Scientist: An aspartate sits in a loop just before the last helix of our target, ribosome-binding factor A from Chloroflexota.

The target reads: MSRRTLRINELIRDELSDIIRRETRDPRIDPSVVSITDVETTQDLRHAKVYVSVLGTEEERKAVMDALTAGRAFYRRLLGQRLSDLHHIPELHFKPDISIERGQRLTDILNQLARERGEARP

The starting minibinder reads: MDERRVRRLRARARIIMMLIIAIFRILAGDPDLFEELSPDEQDYIVRELRFLIEYFMRLEAALRAHRRRRRDDDQ

This is the structural model for those sequences.
């Protein structure tokens, strides 16, 4: 991966984070629980995977991912306005950050089971 | 891999490691918890823990490969 692609990934991550926080009007997207964790742009700069972490229930996570994907043209347009120096702005593909969500879910389940055992054994 | 990506990989590895440690602390704090679960629950916990450990190992391998490249570039 070139230094240019890595720099573009960071620019996209930073600018999209700010756009989501300041320009999003969809109530399903609460900026306080939505984070962009990584961006991976293809070498030809045509596509960027945008990994998103959402704190919440599975249904809330799905709703956020659906809202982001439905608005991807809107986000790409605003990104292009902010990164006007780039010849081409990649198409955005929002992906859930599955690995962190799986770990958090397992930890939540285990904590709940341990609490239930503690309550049953006063 | 530049400095920013290395920082992100380390941060992600740290989060995964903290999750793994949290899981083991819960299980060690109540040794009968795992044994009293149904076989399906036991299977789920084992699969998810294995996934986290393997993912952590992949992140660490990527960071190790980056350190090898830096040694080669210093020549």
């Amino acid at each position: 991966m070139s230094r240019r692609t890595l720099r573009i990934n960071e620019l996209i991550r930073d600018e999209l984070s700010d756009i989501i926080r300041r320009e999003t009007r969809d109530p399903r997207i609460d900026p306080s629980v939505v984070s962009i964790t990584d961006v991976e742009t293809t070498q030809d700069l045509r596509h960027a995977k945008v990994y998103v972490s959402v704190l919440g229930t599975e249904e809330e996570r799905k709703a956020v991912m659906d809202a982001l994907t439905a608005g991807r043209a809107f986000y790409r347009r605003l990104l292009g306005q902010r990164l006007s120096d780039l010849h081409h702005i990649p198409e955005l593909h929002f992906k859930p950050d599955i690995s962190i969500e799986r770990g958090q879910r397992l930890t939540d389940i285990l904590n709940q089971l341990a609490r239930e055992r503690g309550e049953a054994r006063p | 891999m530049d400095e920013r990506r290395v920082r992100r990989l380390r941060a992600r590895a740290r989060i995964i490691m903290m999750l793994i440690i949290a899981i083991f602390r819960i299980l060690a704090g109540d040794p009968d918890l795992f044994e009293e679960l149904s076989p399906d629950e036991q299977d789920y916990i084992v699969r998810e823990l294995r996934f986290l450990i393997e993912y952590f190992m992949r992140l660490e391998a990527a960071l190790r490969a980056h350190r090898r490249r830096r040694r080669d570039d210093d020549q």

Colleague: Every structure and binding effect we discuss is computed, not measured. The starting design is our first baseline, and it has no reliable placement on the target.

Scientist: If we mutate the binder's Arg4 to His, Ile26 to Asp and Glu48 to Leu, should we expect improvement?

Colleague: No, expect a decline. Position 26 in the first helix gains a charge and 48 in the third loses one, but neither design docks convincingly, so contacts offer no explanation.

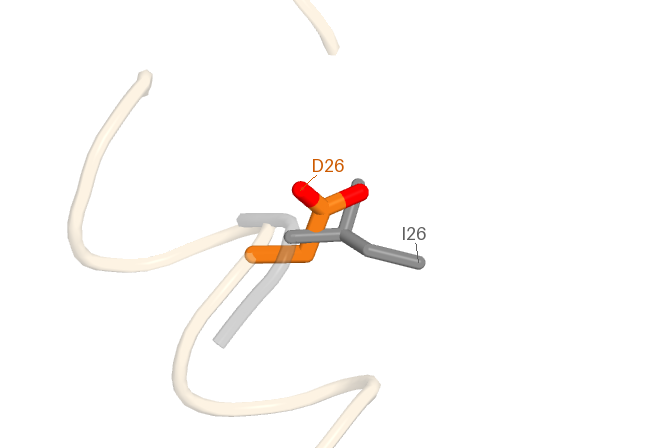
Ile26 to Asp, with no target residue near enough to draw; close-ups show old side chains gray, new ones orange and target residues blue. Dashes in these pictures mark polar contacts in a single prediction; the text counts only contacts that most of the models share.

Scientist: Do Ile45 to Leu and Phe51 to Gln favour binding or disfavour it?

Colleague: They are predicted to disfavour it. Both lie in the third helix, and again there is no dependable pose to interpret.

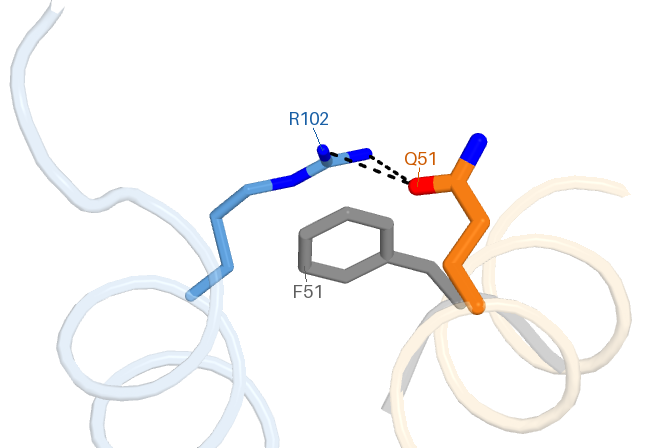
Phe51 to Gln, with target Arg102.

Scientist: How does Arg4 to Gln with Asp72 to Arg stack up against the baseline?

Colleague: Roughly level in predicted binding. These charge changes near opposite ends leave the placement uncertain, and the starting design stays.

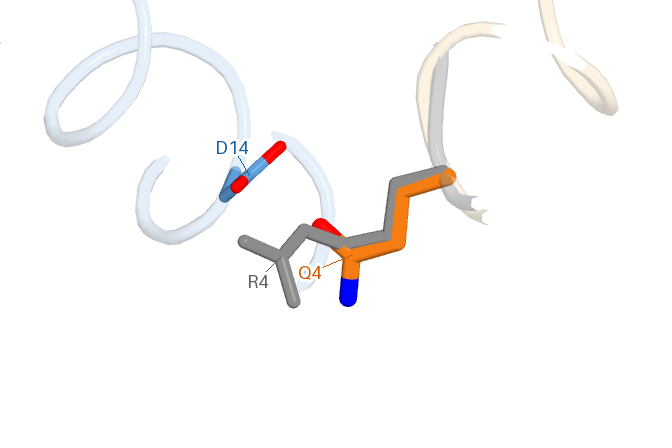
Arg4 to Gln, with target Asp14.

Scientist: Tell me whether Ile23 to Ala, Ala62 to Asn and Ala65 to Arg leave binding better or worse.

Colleague: Better, by prediction, and a credible pose appears. Ala23 grazes target Leu106, Thr107 and Leu110, while Asn62 brushes target Arg13. Arg65 forms a salt bridge with target Glu10, though close to the like-charged Arg13. The smaller alanine may let the helices approach, but no mutation can be credited alone. This becomes the baseline.

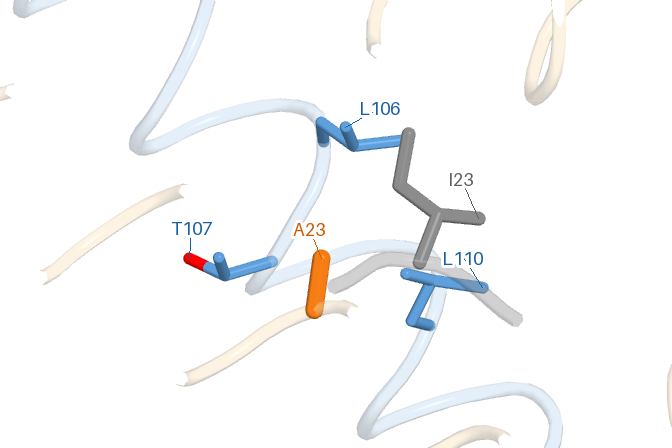
Ile23 to Ala, with target Leu106, Thr107 and Leu110.

Scientist: Should we expect improvement from Arg12 to Lys, Glu36 to Asn and Leu52 to Phe?

Colleague: No, expect a decline, with the pose now uncertain. In the baseline, Arg12 bonds to target Ser53 and Asp97, Glu36 pairs with target Arg117 and Arg121, and Leu52 rests on target Gly103. Neutral asparagine cannot form those salt bridges, which is one possible cause.

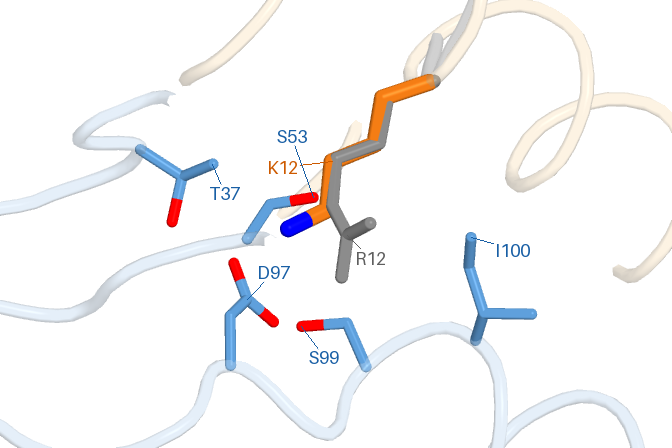
Arg12 to Lys, with target Ser53, Asp97 and Ile100.

Scientist: Do Phe24 to Glu and Phe51 to Tyr favour binding?

Colleague: They strongly disfavour it in the prediction, and no clear pose survives. Phe51 lies against target Ser99 and Arg102. Phe24 has no lasting target contact, so a charge there might instead disturb the binder's own fold.

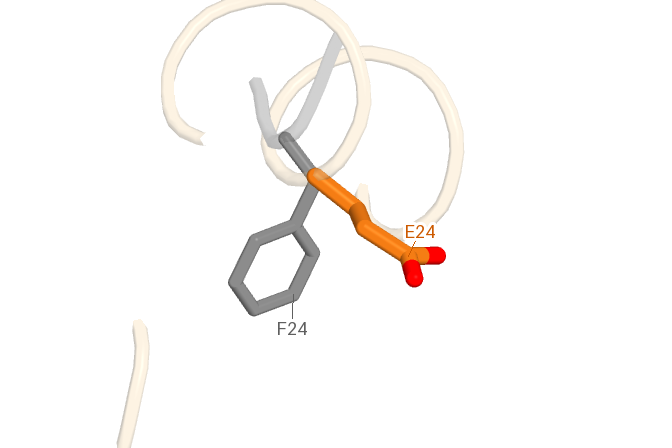
Phe24 to Glu, with no target residue near enough to draw.

Scientist: How does a variant with Leu49 to Arg, Asn62 to Leu and Arg69 to His compare?

Colleague: Far behind in predicted binding, with no trustworthy placement. Leu49 covers target Leu106, a greasy partner ill suited to arginine. Arg69 pairs with target Asp14, which a mostly neutral histidine would do poorly. Asn62 has only its glancing contact to lose.

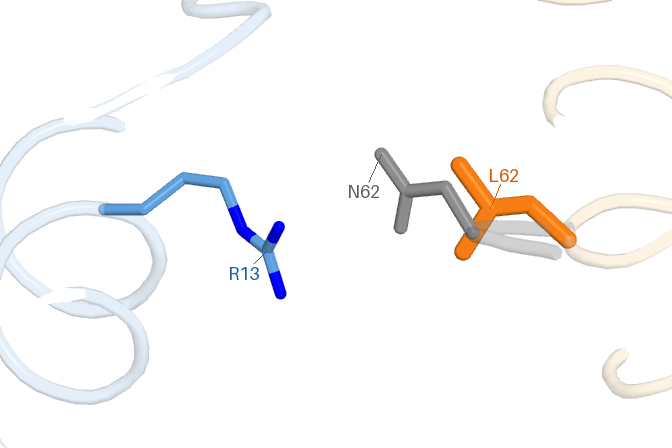
Asn62 to Leu, with target Arg13.

Scientist: Do Arg4 to Leu and Leu52 to Phe leave binding better or worse?

Colleague: Worse, as modelled, and the docking becomes doubtful. Arg4 only skims target Ser32, so I suspect the altered fit of position 52 against target Gly103.

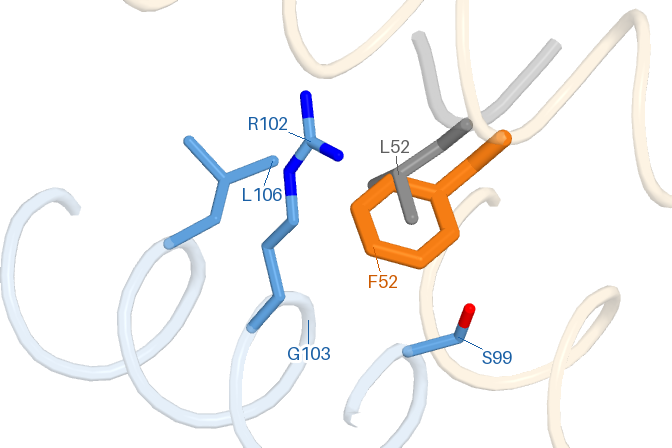
Leu52 to Phe, with target Arg102, Gly103 and Leu106.

Scientist: If we introduce Leu52 to Tyr and Arg69 to Lys, should the binder improve?

Colleague: No, expect a steep decline and no settled pose. Tyrosine changes the shape facing target Gly103. Lysine keeps the charge that pairs with target Asp14 but has less reach than arginine. Either could matter.

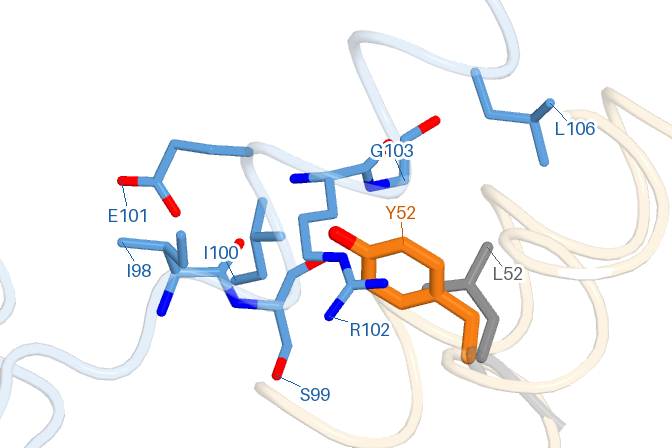
Leu52 to Tyr, with target Arg102, Gly103 and Leu106.

Scientist: Do Phe51 to Met and Leu52 to Val favour binding or disfavour it?

Colleague: They are predicted to disfavour it heavily, leaving the placement unresolved. These neighbours cover target Ser99, Arg102 and Gly103. Glycine exposes the helix backbone, and since larger and smaller replacements both accompany declines, leucine may fit it particularly well. Position 52 never changes alone, though.

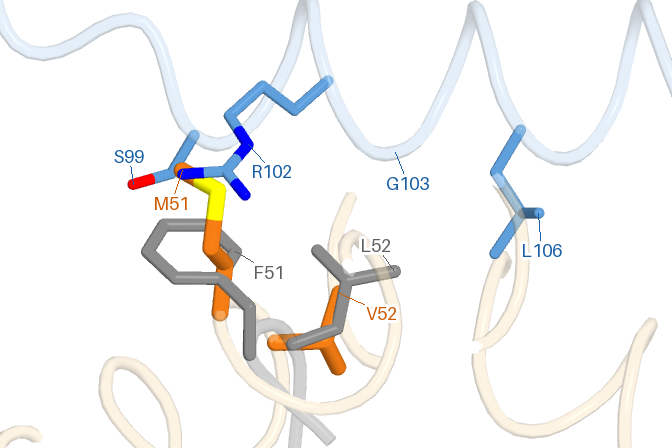
Phe51 to Met and Leu52 to Val, with target Ser99, Arg102, Gly103 and Leu106.

Scientist: How does Arg12 to Phe with Tyr55 to Lys stack up?

Colleague: Far ahead in predicted binding, and it becomes the baseline. Phe12 gives up arginine's hydrogen bonds and its salt bridge to target Asp97, but keeps the packing on Ser53, Asp97 and Ile100 and adds Thr37. Lys55 replaces tyrosine's hydrogen bond to Asp97 with a salt bridge, bonds to target Thr37 and still lies against Ser99. The pair seems to divide the work, with a ring covering the surface and lysine meeting the charge.

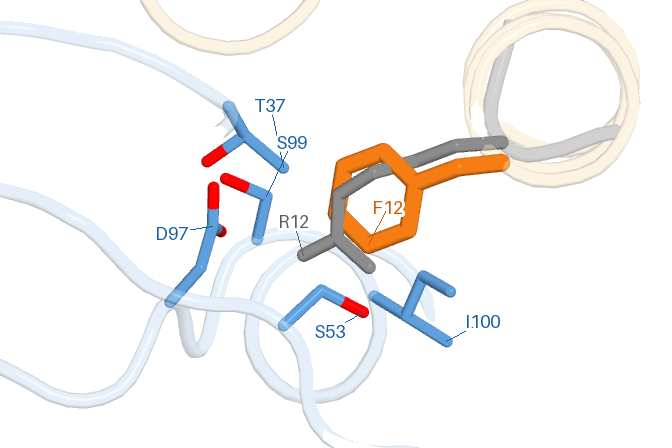
Arg12 to Phe, with target Thr37, Ser53, Asp97 and Ile100.

Scientist: Tell me whether Asp2 to Asn, Asp30 to Ser and Leu33 to Phe leave binding better or worse.

Colleague: Much worse, by prediction, without a convincing pose. The baseline's loop aspartates, 2 and 30, pair with target Arg21 and Arg117 respectively, and both charges go. Leu33, in the second helix, sits on target Leu113, Ala114 and Arg117.

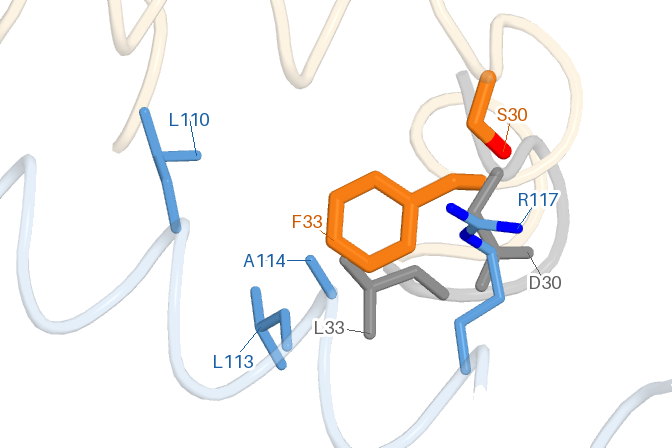
Leu33 to Phe and Asp30 to Ser, with target Leu110, Leu113, Ala114 and Arg117.

Scientist: Should we expect improvement from Arg8 to Leu and Leu59 to Tyr?

Colleague: No, expect a large decline and an uncertain pose. Arg8 hydrogen-bonds to the target backbone at Pro31 and Val34, and to Ser35, which leucine's side chain cannot do. That seems the likelier cause, as Leu59 only grazes target Thr37.

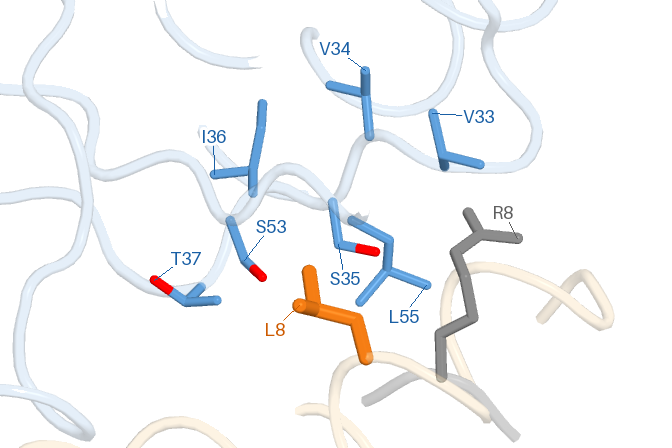
Arg8 to Leu, with target Val33, Val34 and Ser35.

Scientist: Do Arg5 to Glu and Leu19 to Tyr favour binding?

Colleague: They are predicted to favour it, and both join the baseline. Glu5 keeps a hydrogen bond to target Ser17 and gains a salt bridge with Arg13, whose charge suits an acid. Tyr19 keeps leucine's contacts with target Gly103 and Gln104, trading Ile100 for Thr107 farther along the helix. Their shares of the gain are unknown.

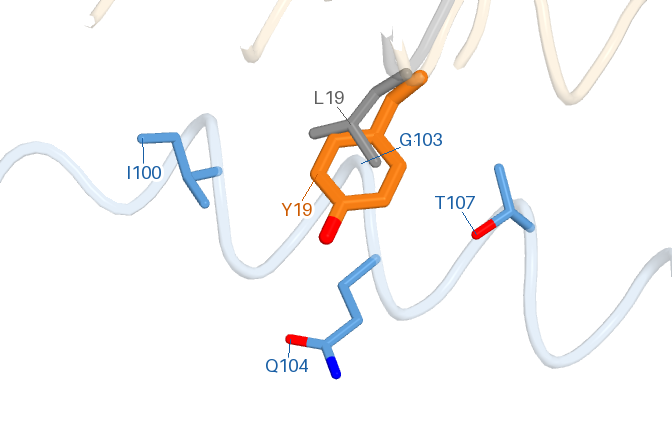
Leu19 to Tyr, with target Ile100, Gly103, Gln104 and Thr107.

Scientist: How does Asp2 to Met with Leu33 to Phe compare?

Colleague: Roughly level in predicted binding, so the baseline stays. Met2 still touches target Arg21, without the salt bridge. Phe33 adds target Leu110 and binder Glu41 reaches Leu113, but binder Leu9 and Asp30 lose their packing on target Ser35 and Arg117. Gains and losses may cancel.

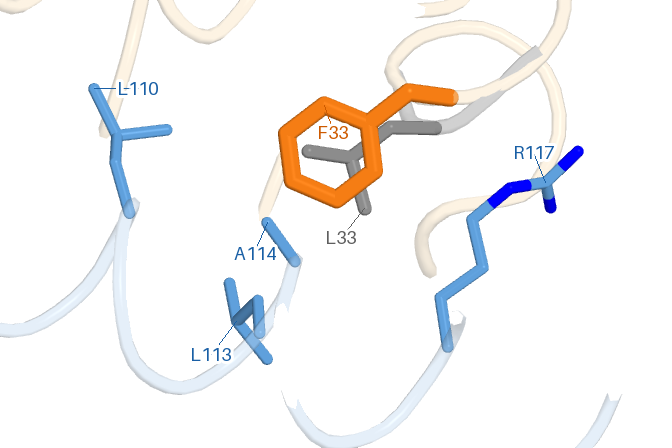
Leu33 to Phe, with target Leu110, Leu113, Ala114 and Arg117.

Scientist: Do Arg4 to Gln and Leu33 to Phe leave binding better or worse?

Colleague: Neither; predicted binding looks about equal, and the baseline holds. Gln4 skims target Ser32, where arginine has no steady contact, and the same exchange recurs around Phe33. With that ring and a neutral position 2 tolerated, Asp30 to Ser becomes the suspect in the earlier decline, although the baseline has changed since.

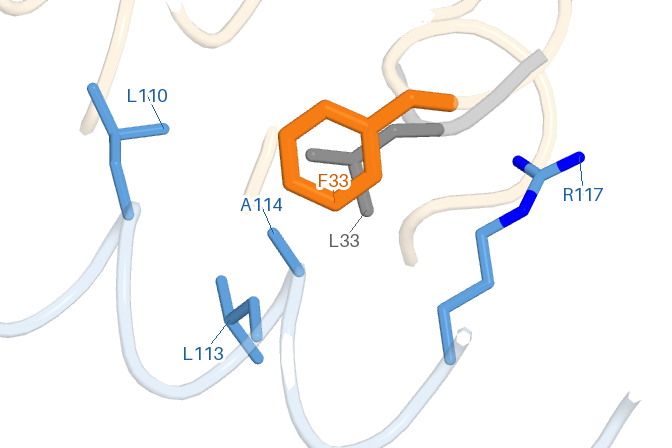
Leu33 to Phe, with target Leu110, Leu113, Ala114 and Arg117.

Scientist: Which design comes out best overall?

Colleague: The one carrying Arg5 to Glu, Arg12 to Phe, Leu19 to Tyr, Ile23 to Ala, Tyr55 to Lys, Ala62 to Asn and Ala65 to Arg. Its modelled interface is confident, and its predicted binding is far better than the start's.

It reads: MDEREVRRLRAFARIIMMYIIAAFRILAGDPDLFEELSPDEQDYIVRELRFLIEKFMRLEANLRRHRRRRRDDDQ

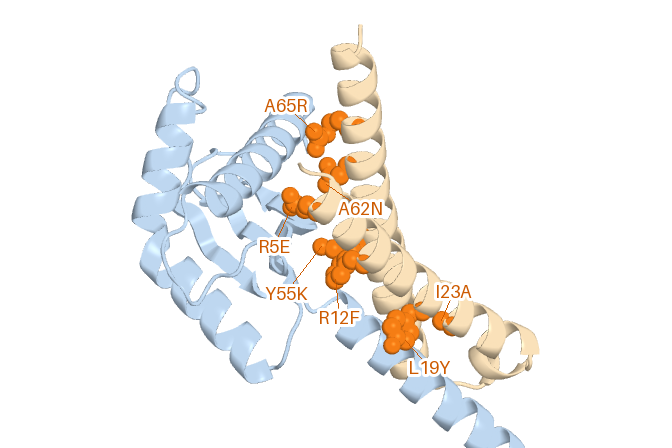
The final complex, with the target pale blue, the binder pale orange and side chains that differ from the start as orange spheres.

Scientist: So what does this target want from a binder?

Colleague: The predictions favour hydrophobic cover along the target's last helix, from Ser99 to Ala114, supplied by binder Phe12, Tyr19, Leu33, Leu49, Phe51 and Leu52, with a small residue at 23. Around it they favour matched charges: Lys55 for target Asp97, Arg65 and Arg69 for target Glu10 and Asp14, Glu5 for target Arg13, and acids at 30 and 36 for target Arg117. Binder Arg8 supplies hydrogen bonds to the target backbone.

Positions 2, 4 and 33 look more forgiving. The predictions argue against charges at 24 or 49, reshaping 51 and 52, or giving up Arg8, Asp30 or Arg69, though each warning rests on mutations made in combination.